The target was a SnoaL-like domain-containing protein from Mesorhizobium: MGSLDIAKEGYEAFSRGDMAKFMALCDDDIEWIYYGSVPWAGSFRGQGEVMRFFGILAGAVEIRAFGPDEFIVSEDDVAVTGRTSAQIRSSGAPYENRWAHFMKMRNGKLARFIGYDTTPLTA

The starting binder was a nanobody, numbered here sequentially along its chain: QVQLVETGGGLVQTGGSLRLSCKASGRTYLNPAMGWFRQAPGKERDFVAKISWSGDSITYADSVKGRFTISRDNASNMVYLLMNNLKPEDTAVYYCAAGNPFFIDLTTEERYGYWGQGTQVTVSS

Here is the predicted structure of the unmutated complex.
């Protein structure tokens, strides 16, 4: 399975809520780093901490539309740009975000994920 | 992996009631919303009802609103569908499903990552 296929499967698993499949694509010692003025920003090491990242995300927003726009692939590296349309759970206000994700594959697994969100979210 | 098992199906007369149960077991990574879908013979699988983890957000298909009630007991990992005033049109295989915790719209099957094997409900005229 190529690097692009792994990345696409990850987005598809996320979109249907199959987190067991998502975690199976991840290395046991995955590095997950997320930048932005958002509650889910931080550094997360290993699958347990990555699930904590997703818990923070799910607790903060409800997604209306999510998806990658463009993929750039070079051997083991995948860069993806995309969009999220959501609402903030605490207020119902719209949250419209453009993001970039950078993935490094190792041994057929996602070994490092670095994400950037452009839209701040204040509580 | 999450496993979902439905029970409580069977044969019932028009106007009758049934309560379906869904037991969730296995590792869950997040607190999922839960849904019920049904598939009548020769038809696609249709949305019936969903309930959020907290129970605060409940949605019903128009065809069952007022007759069906979804509930959950998180301590026992159970989800229920109480079906009252059943009609022959309600005859279907009913499926329990675990939904995407990230998305607001959970009325379509592509937002559900885990599915039970289904339980038959037959409503006689």
């Amino acid at each position: 399975m190529g690097s692009l296929d792994i990345a696409k499967e990850g987005y598809e698993a996320f979109s249907r809520g199959d987190m067991a499949k998502f975690m199976a694509l991840c290395d046991d010692d995955i590095e997950w780093i997320y930048y932005g003025s958002v509650p889910w920003a931080g550094s997360f090491r290993g699958q347990g901490e990555v699930m904590r990242f997703f818990g923070i995300l799910a607790g903060a927003v409800e997604i209306r539309a999510f998806g990658p726009d463009e993929f750039i692939v070079s051997e083991d590296d995948v860069a993806v740009t995309g969009r999220t349309s959501a609402q903030i759970r605490s207020s119902g206000a719209p949250y419209e975000n453009r993001w970039a994700h950078f993935m490094k594959m190792r041994n057929g697994k996602l070994a490092r994920f670095i994400g950037y969100d452009t839209t701040p979210l204040t509580a | 992996q999450v496993q979902l098992v439905e029970t409580g199906g069977g044969l019932v007369q028009t106007g009758g009631s049934l309560r379906l149960s869904c037991k969730a077991s296995g590792r869950t990574y997040l607190n999922p919303a839960m849904g019920w879908f049904r598939q009548a013979p020769g038809k696609e699988r249709d949305f019936v009802a969903k309930i959020s983890w907290s129970g605060d957000s409940i949605t019903y298909a128009d065809s069952v609103k007022g007759r069906f009630t979804i509930s959950r007991d998180n301590a026992s990992n159970m989800v229920y569908l109480l079906m009252n005033n059943l009609k022959p049109e309600d005859t279907a295989v009913y499926y329990c499903a675990a939904g995407n915790p990230f998305f607001i719209d959970l009325t379509t099957e592509e937002r559900y990552g885990y599915w039970g094997q289904g339980t038959q409900v037959t409503v006689s005229s």

The site combined a hydrophobic helical face of the target (F14, M19, M23, M51, F54) with a charged loop and a strand bearing E62, I63 and R64. The nanobody's CDR1 lay against the helices, while CDR3 reached from the loop to the strand. All structures were computed, and each effect on binding reflects a prediction model's assessment of the interface, not a measurement. Each mutant was made from, and compared with, the incumbent, the best design so far.

## Mutant 1: Y29F/L30I

Y29F/L30I was predicted to weaken binding. In CDR1, Y29 had rested on target M19, A20, M23 and M51, and L30 on target M51 and F54. Removing a hydroxyl and moving a branch are modest changes, yet the mutant could not be placed reliably, leaving the cause unclear.

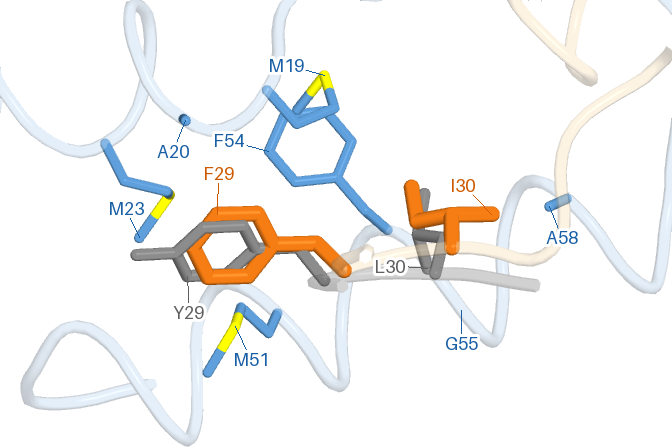
Y29F/L30I near target M19, M23, M51 and F54, with old side chains gray, new ones orange and target residues blue. The close-ups each come from a single predicted structure, whose polar contacts are dashed; the text counts only contacts that most of the models share.

## Mutant 2: I104R/Y114Q

Predicted binding was reduced by I104R/Y114Q, both in CDR3. I104 had leaned on target E62, R64 and Q87, while Y114 hydrogen-bonded to target D18 and the A20 backbone. Glutamine may have been too short to replace tyrosine, but the uncertain pose could not distinguish the two substitutions.

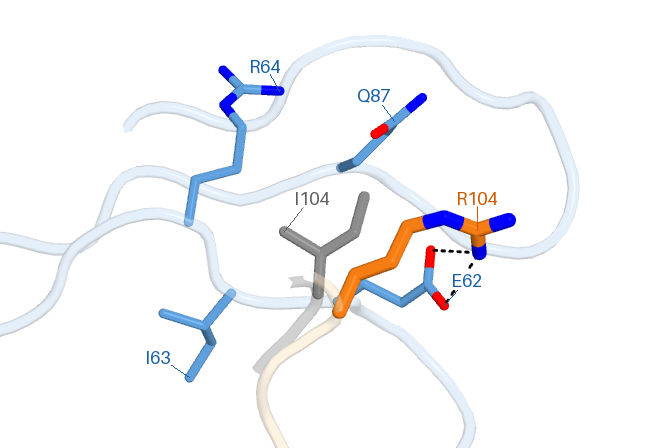
I104R beside target E62, I63, R64 and Q87.

## Mutant 3: F103D/Y112N

F103D/Y112N brought a large predicted loss. In CDR3, F103 had nestled against target S15, I63 and F66, whereas Y112 only grazed target R16. No dependable pose emerged, but putting a charge on that largely nonpolar patch seemed the likelier problem.

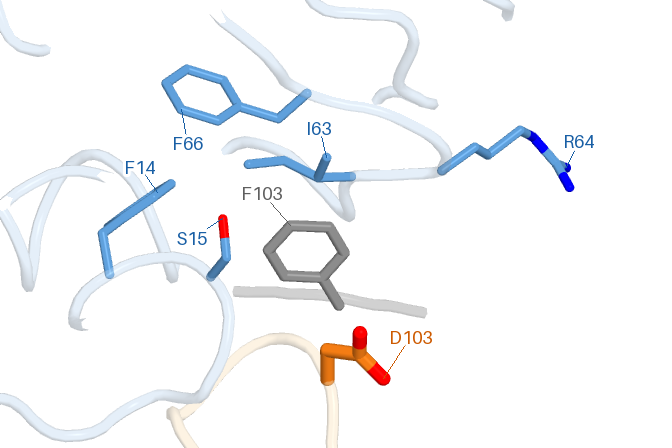
F103D, overlaid on the incumbent's pose, near target F14, S15, I63 and F66.

## Mutant 4: Y29I/R111L

The Y29I/R111L mutant was predicted to bind more weakly. It gave up the ring covering the target's methionines and the CDR3 arginine that hydrogen-bonded to the target's S15 backbone. Leucine's side chain cannot donate such a bond, though either change could have mattered, and the binding mode was unresolved.

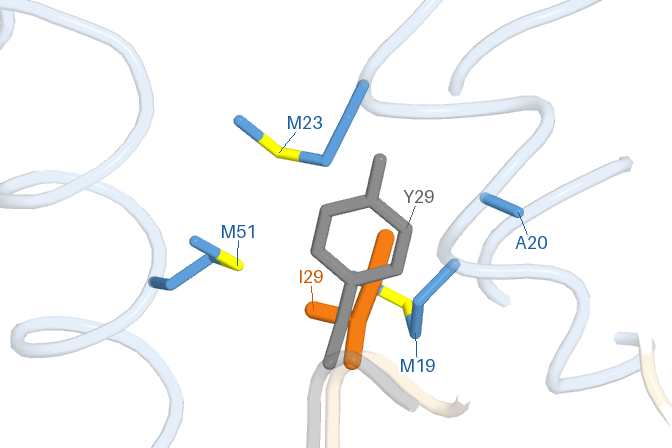
Y29I against target M19, A20, M23 and M51.

## Mutant 5: E110Y/G113T

E110Y/G113T, in CDR3, was predicted to be beneficial. E110 had only brushed target S15 and R16; tyrosine lay against both and hydrogen-bonded to target E12. T113, like the glycine, bonded to the target's R16 backbone, and it added contact with D18. The extra coverage apparently outweighed the loss of both hydrogen bonds from binder Y114. This mutant became the incumbent.

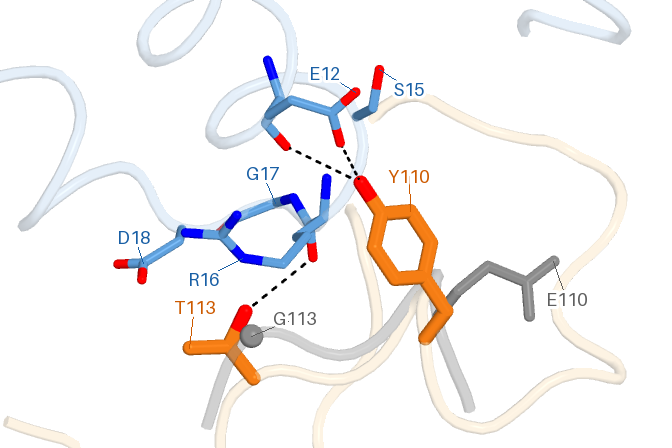
E110Y/G113T around target E12, S15, R16 and D18.

## Mutant 6: F102T/R111K

F102T/R111K was predicted to weaken binding sharply, and its placement was uncertain. CDR3's F102 had sat among target F14, M19, F54 and A58, a hydrophobic pocket that threonine is probably too small and polar to fill. Lysine preserved the charge at 111, but perhaps not the bond to target S15.

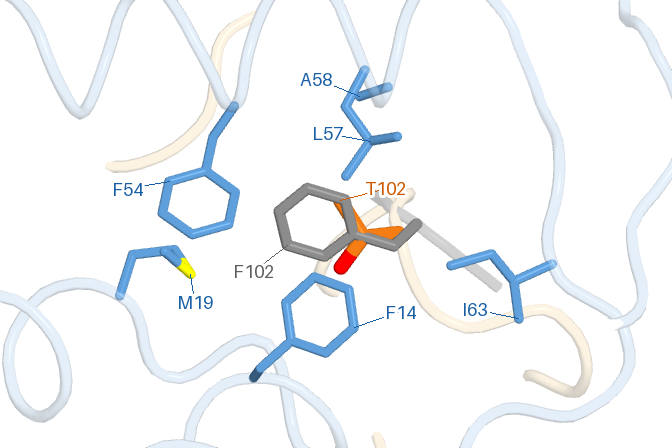
F102T, overlaid on the incumbent's pose, among target F14, M19, F54 and A58.

## Mutant 7: I104R/T113A

I104R/T113A produced a large predicted gain and became the incumbent. Arginine kept the backbone hydrogen bond to target I63 and added a salt bridge to E62 and a hydrogen bond to Q87, despite approaching the like-charged R64. A113 lost the bond to target R16 but still touched D18, to which binder Y114 bonded again.

I104R had also appeared in mutant 2, so that predicted loss may have reflected Y114Q or the different background.

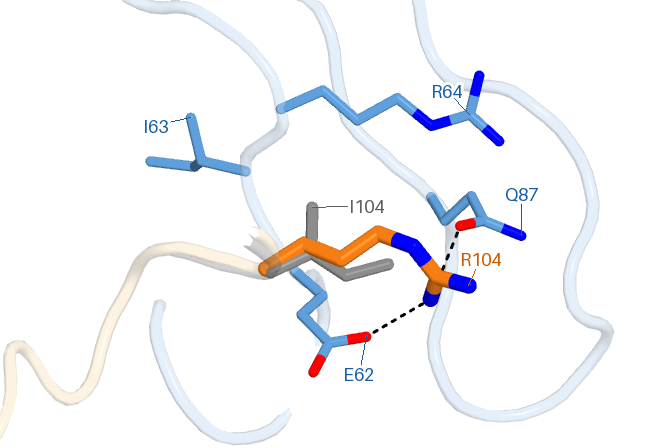
I104R among target E62, I63, R64 and Q87.

## Mutant 8: F102M/R104Q

F102M/R104Q was predicted to be deleterious. Methionine stayed in the pocket but lost contact with target M19 and F54. Glutamine kept the bonds to target I63 and Q87 but could not form a salt bridge with E62. New backbone bonds, from binder P101 to target R89 and binder A113 to target R16, apparently did not compensate.

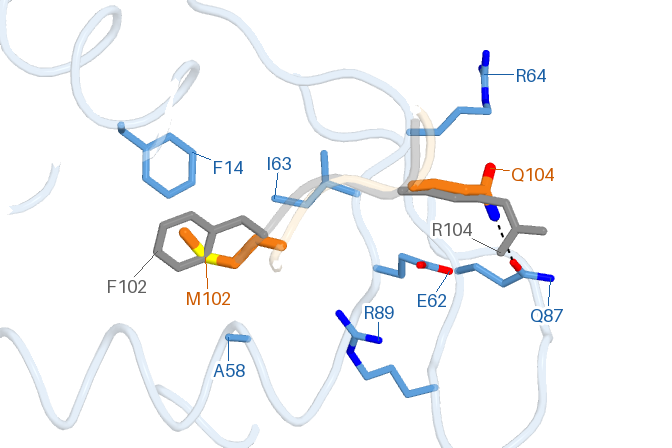
F102M/R104Q near target F14, A58, E62 and Q87.

## Mutant 9: F102S/D105F

Predicted binding fell steeply with F102S/D105F, and no trustworthy pose was found. Serine would leave the pocket around target F14 and F54 mostly empty. CDR3's D105 had made no consistent target contact, so the role of its replacement was unknown.

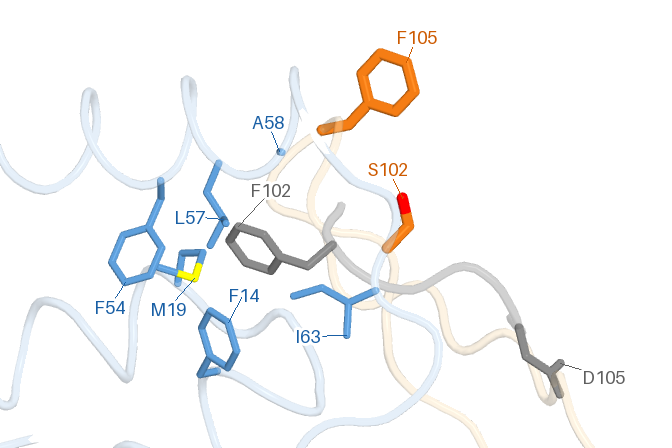
F102S/D105F with target F14, M19, F54 and A58.

## Mutant 10: L30V/R104K

The L30V/R104K mutant was predicted to bind more tightly and took over as incumbent. Lysine retained the salt bridge to target E62 and the backbone bond to I63, without the close approach to R64. Valine touched the target's helices only lightly. Meanwhile CDR2 gained salt bridges, from binder K50 to target E62 and binder D56 to target R89. Better charge pairing was a plausible explanation, though neither substitution was tested alone.

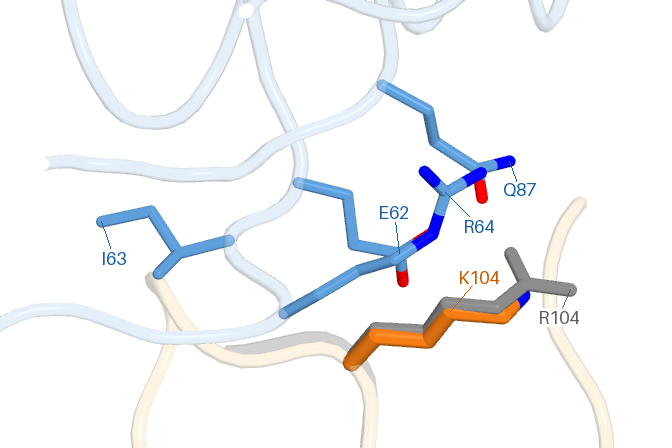
R104K beside target E62, I63, R64 and Q87.

## Mutant 11: K50W/S57G

K50W/S57G, in CDR2, was predicted to be strongly deleterious. K50 had formed a salt bridge with target E62, and S57 a hydrogen bond. The pose became uncertain, plausibly because neither a bulky tryptophan nor glycine could serve that carboxylate as well.

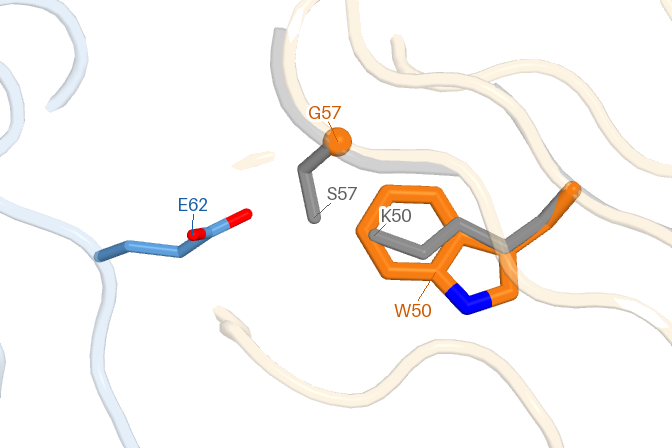
K50W/S57G, overlaid on the incumbent's pose, next to target E62.

## Mutant 12: F102Y/A113V

With F102Y/A113V, predicted binding was greatly reduced and the complex could not be modelled with confidence. Tyrosine's hydroxyl may have crowded the nonpolar pocket lined by target F14, M19 and F54. Valine also added bulk where A113 had met target D18, though the similarly sized threonine had fitted there earlier.

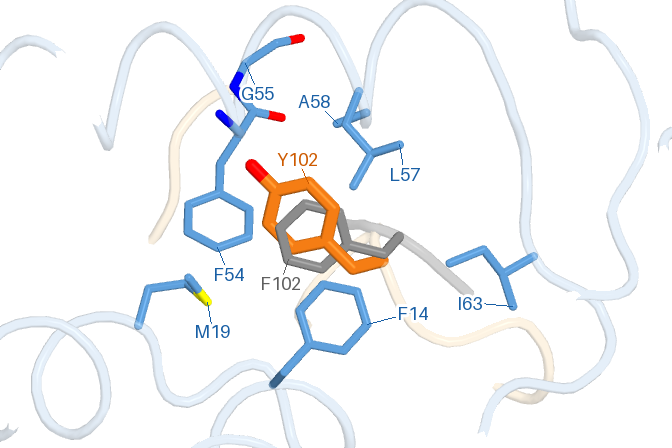
F102Y, overlaid on the incumbent's pose, among target F14, M19, F54 and L57.

## Mutant 13: V30I/S52D

V30I/S52D gave a predicted loss. Isoleucine made firmer contact with target F54, but in CDR2, where S52 had merely skimmed target R89, aspartate put a negative charge near target E62. Binder K50, D56 and S57 all lost their polar links to the target, suggesting that repulsion had disturbed the loop.

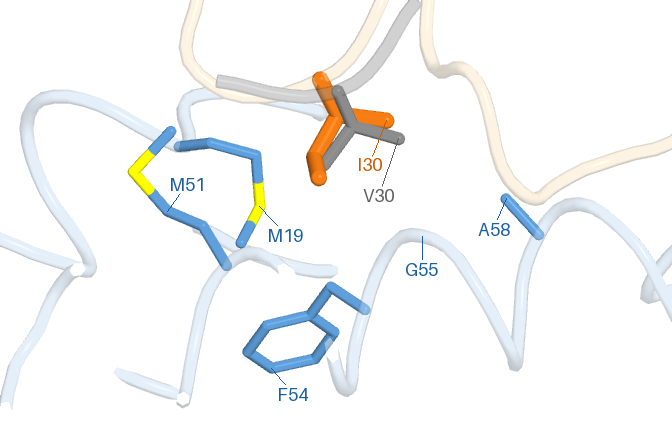
V30I near target M51, F54, G55 and A58.

## Mutant 14: V30T/F103P

V30T/F103P was predicted to bind far more weakly, with no convincing pose. V30 had contributed little contact, whereas F103 had covered target F14, S15, I63 and F66. Proline would remove that ring and might distort the backbone between binder residues 102 and 104, both hydrogen-bonded to target I63.

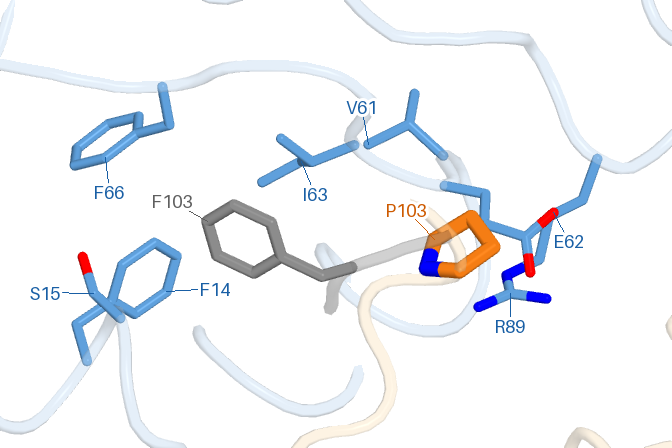
F103P, overlaid on the incumbent's pose, near target F14, S15, I63 and F66.

## Mutant 15: K104S/Y110E

A large predicted loss followed K104S/Y110E. Serine still bonded to the target's I63 backbone, but the salt bridge to E62 vanished, as did both CDR2 salt bridges. Glutamate at 110 gave up the bond to target E12 and most contact with S15 and R16. Backbone pairing evidently could not make up for these losses.

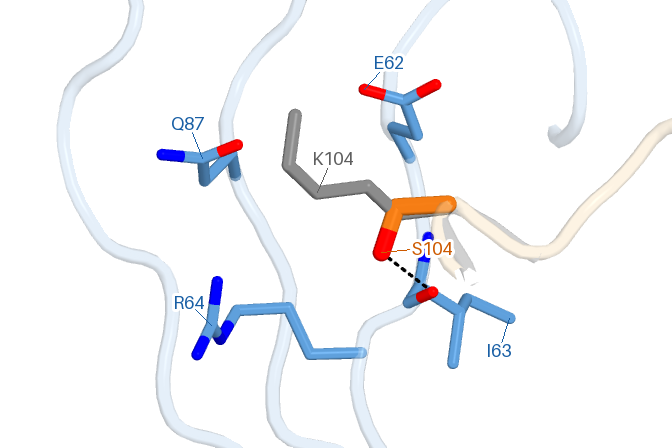
K104S beside target E62, I63, R64 and Q87.

## Mutant 16: V30A/S57D

V30A/S57D was predicted to weaken binding substantially. Alanine trimmed an already light contact with the target's helices, while aspartate replaced a hydrogen-bond partner of target E62 with a like charge. Repulsion was a reasonable suspect, but the pose was too uncertain to confirm it.

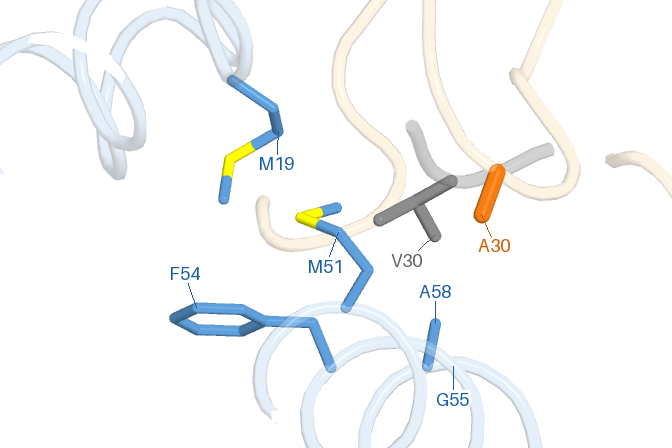
V30A, overlaid on the incumbent's pose, near target M19, F54, G55 and A58.

## The final design

Mutant 10 was the overall best, carrying L30V/I104K/E110Y/G113A. Its interface was modelled confidently, and it was predicted to bind far more tightly than the starting nanobody.

Its sequence was: QVQLVETGGGLVQTGGSLRLSCKASGRTYVNPAMGWFRQAPGKERDFVAKISWSGDSITYADSVKGRFTISRDNASNMVYLLMNNLKPEDTAVYYCAAGNPFFKDLTTEYRYAYWGQGTQVTVSS

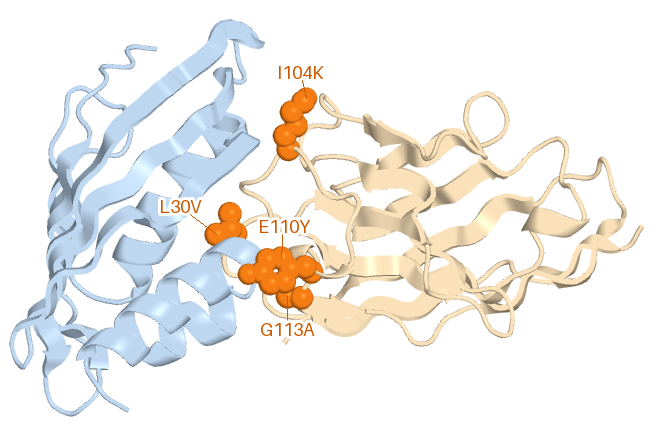
The final complex, with the target pale blue, the binder pale orange and side chains that differ from the start as orange spheres.

Because substitutions came in pairs, preferences at single positions remain inferences. The predictions favored aromatic rings on the target's hydrophobic surfaces: binder F102 in the F14/M19/F54 pocket, F103 against I63 and F66, and Y29 over the methionines. Along the target's first helix and adjoining loop, they favored binder Y110 reaching E12, N100 and R111 bonding to the backbone, and a small residue at 113.

At the target's strand, the predictions favored backbone pairing with I63 and positive or hydrogen-bonding partners for E62, supplied by binder K104, K50 and S57, with binder D56 facing target R89. They argued against replacing either CDR3 phenylalanine, dropping the positive charge at 104, or placing acidic side chains near the target's E62.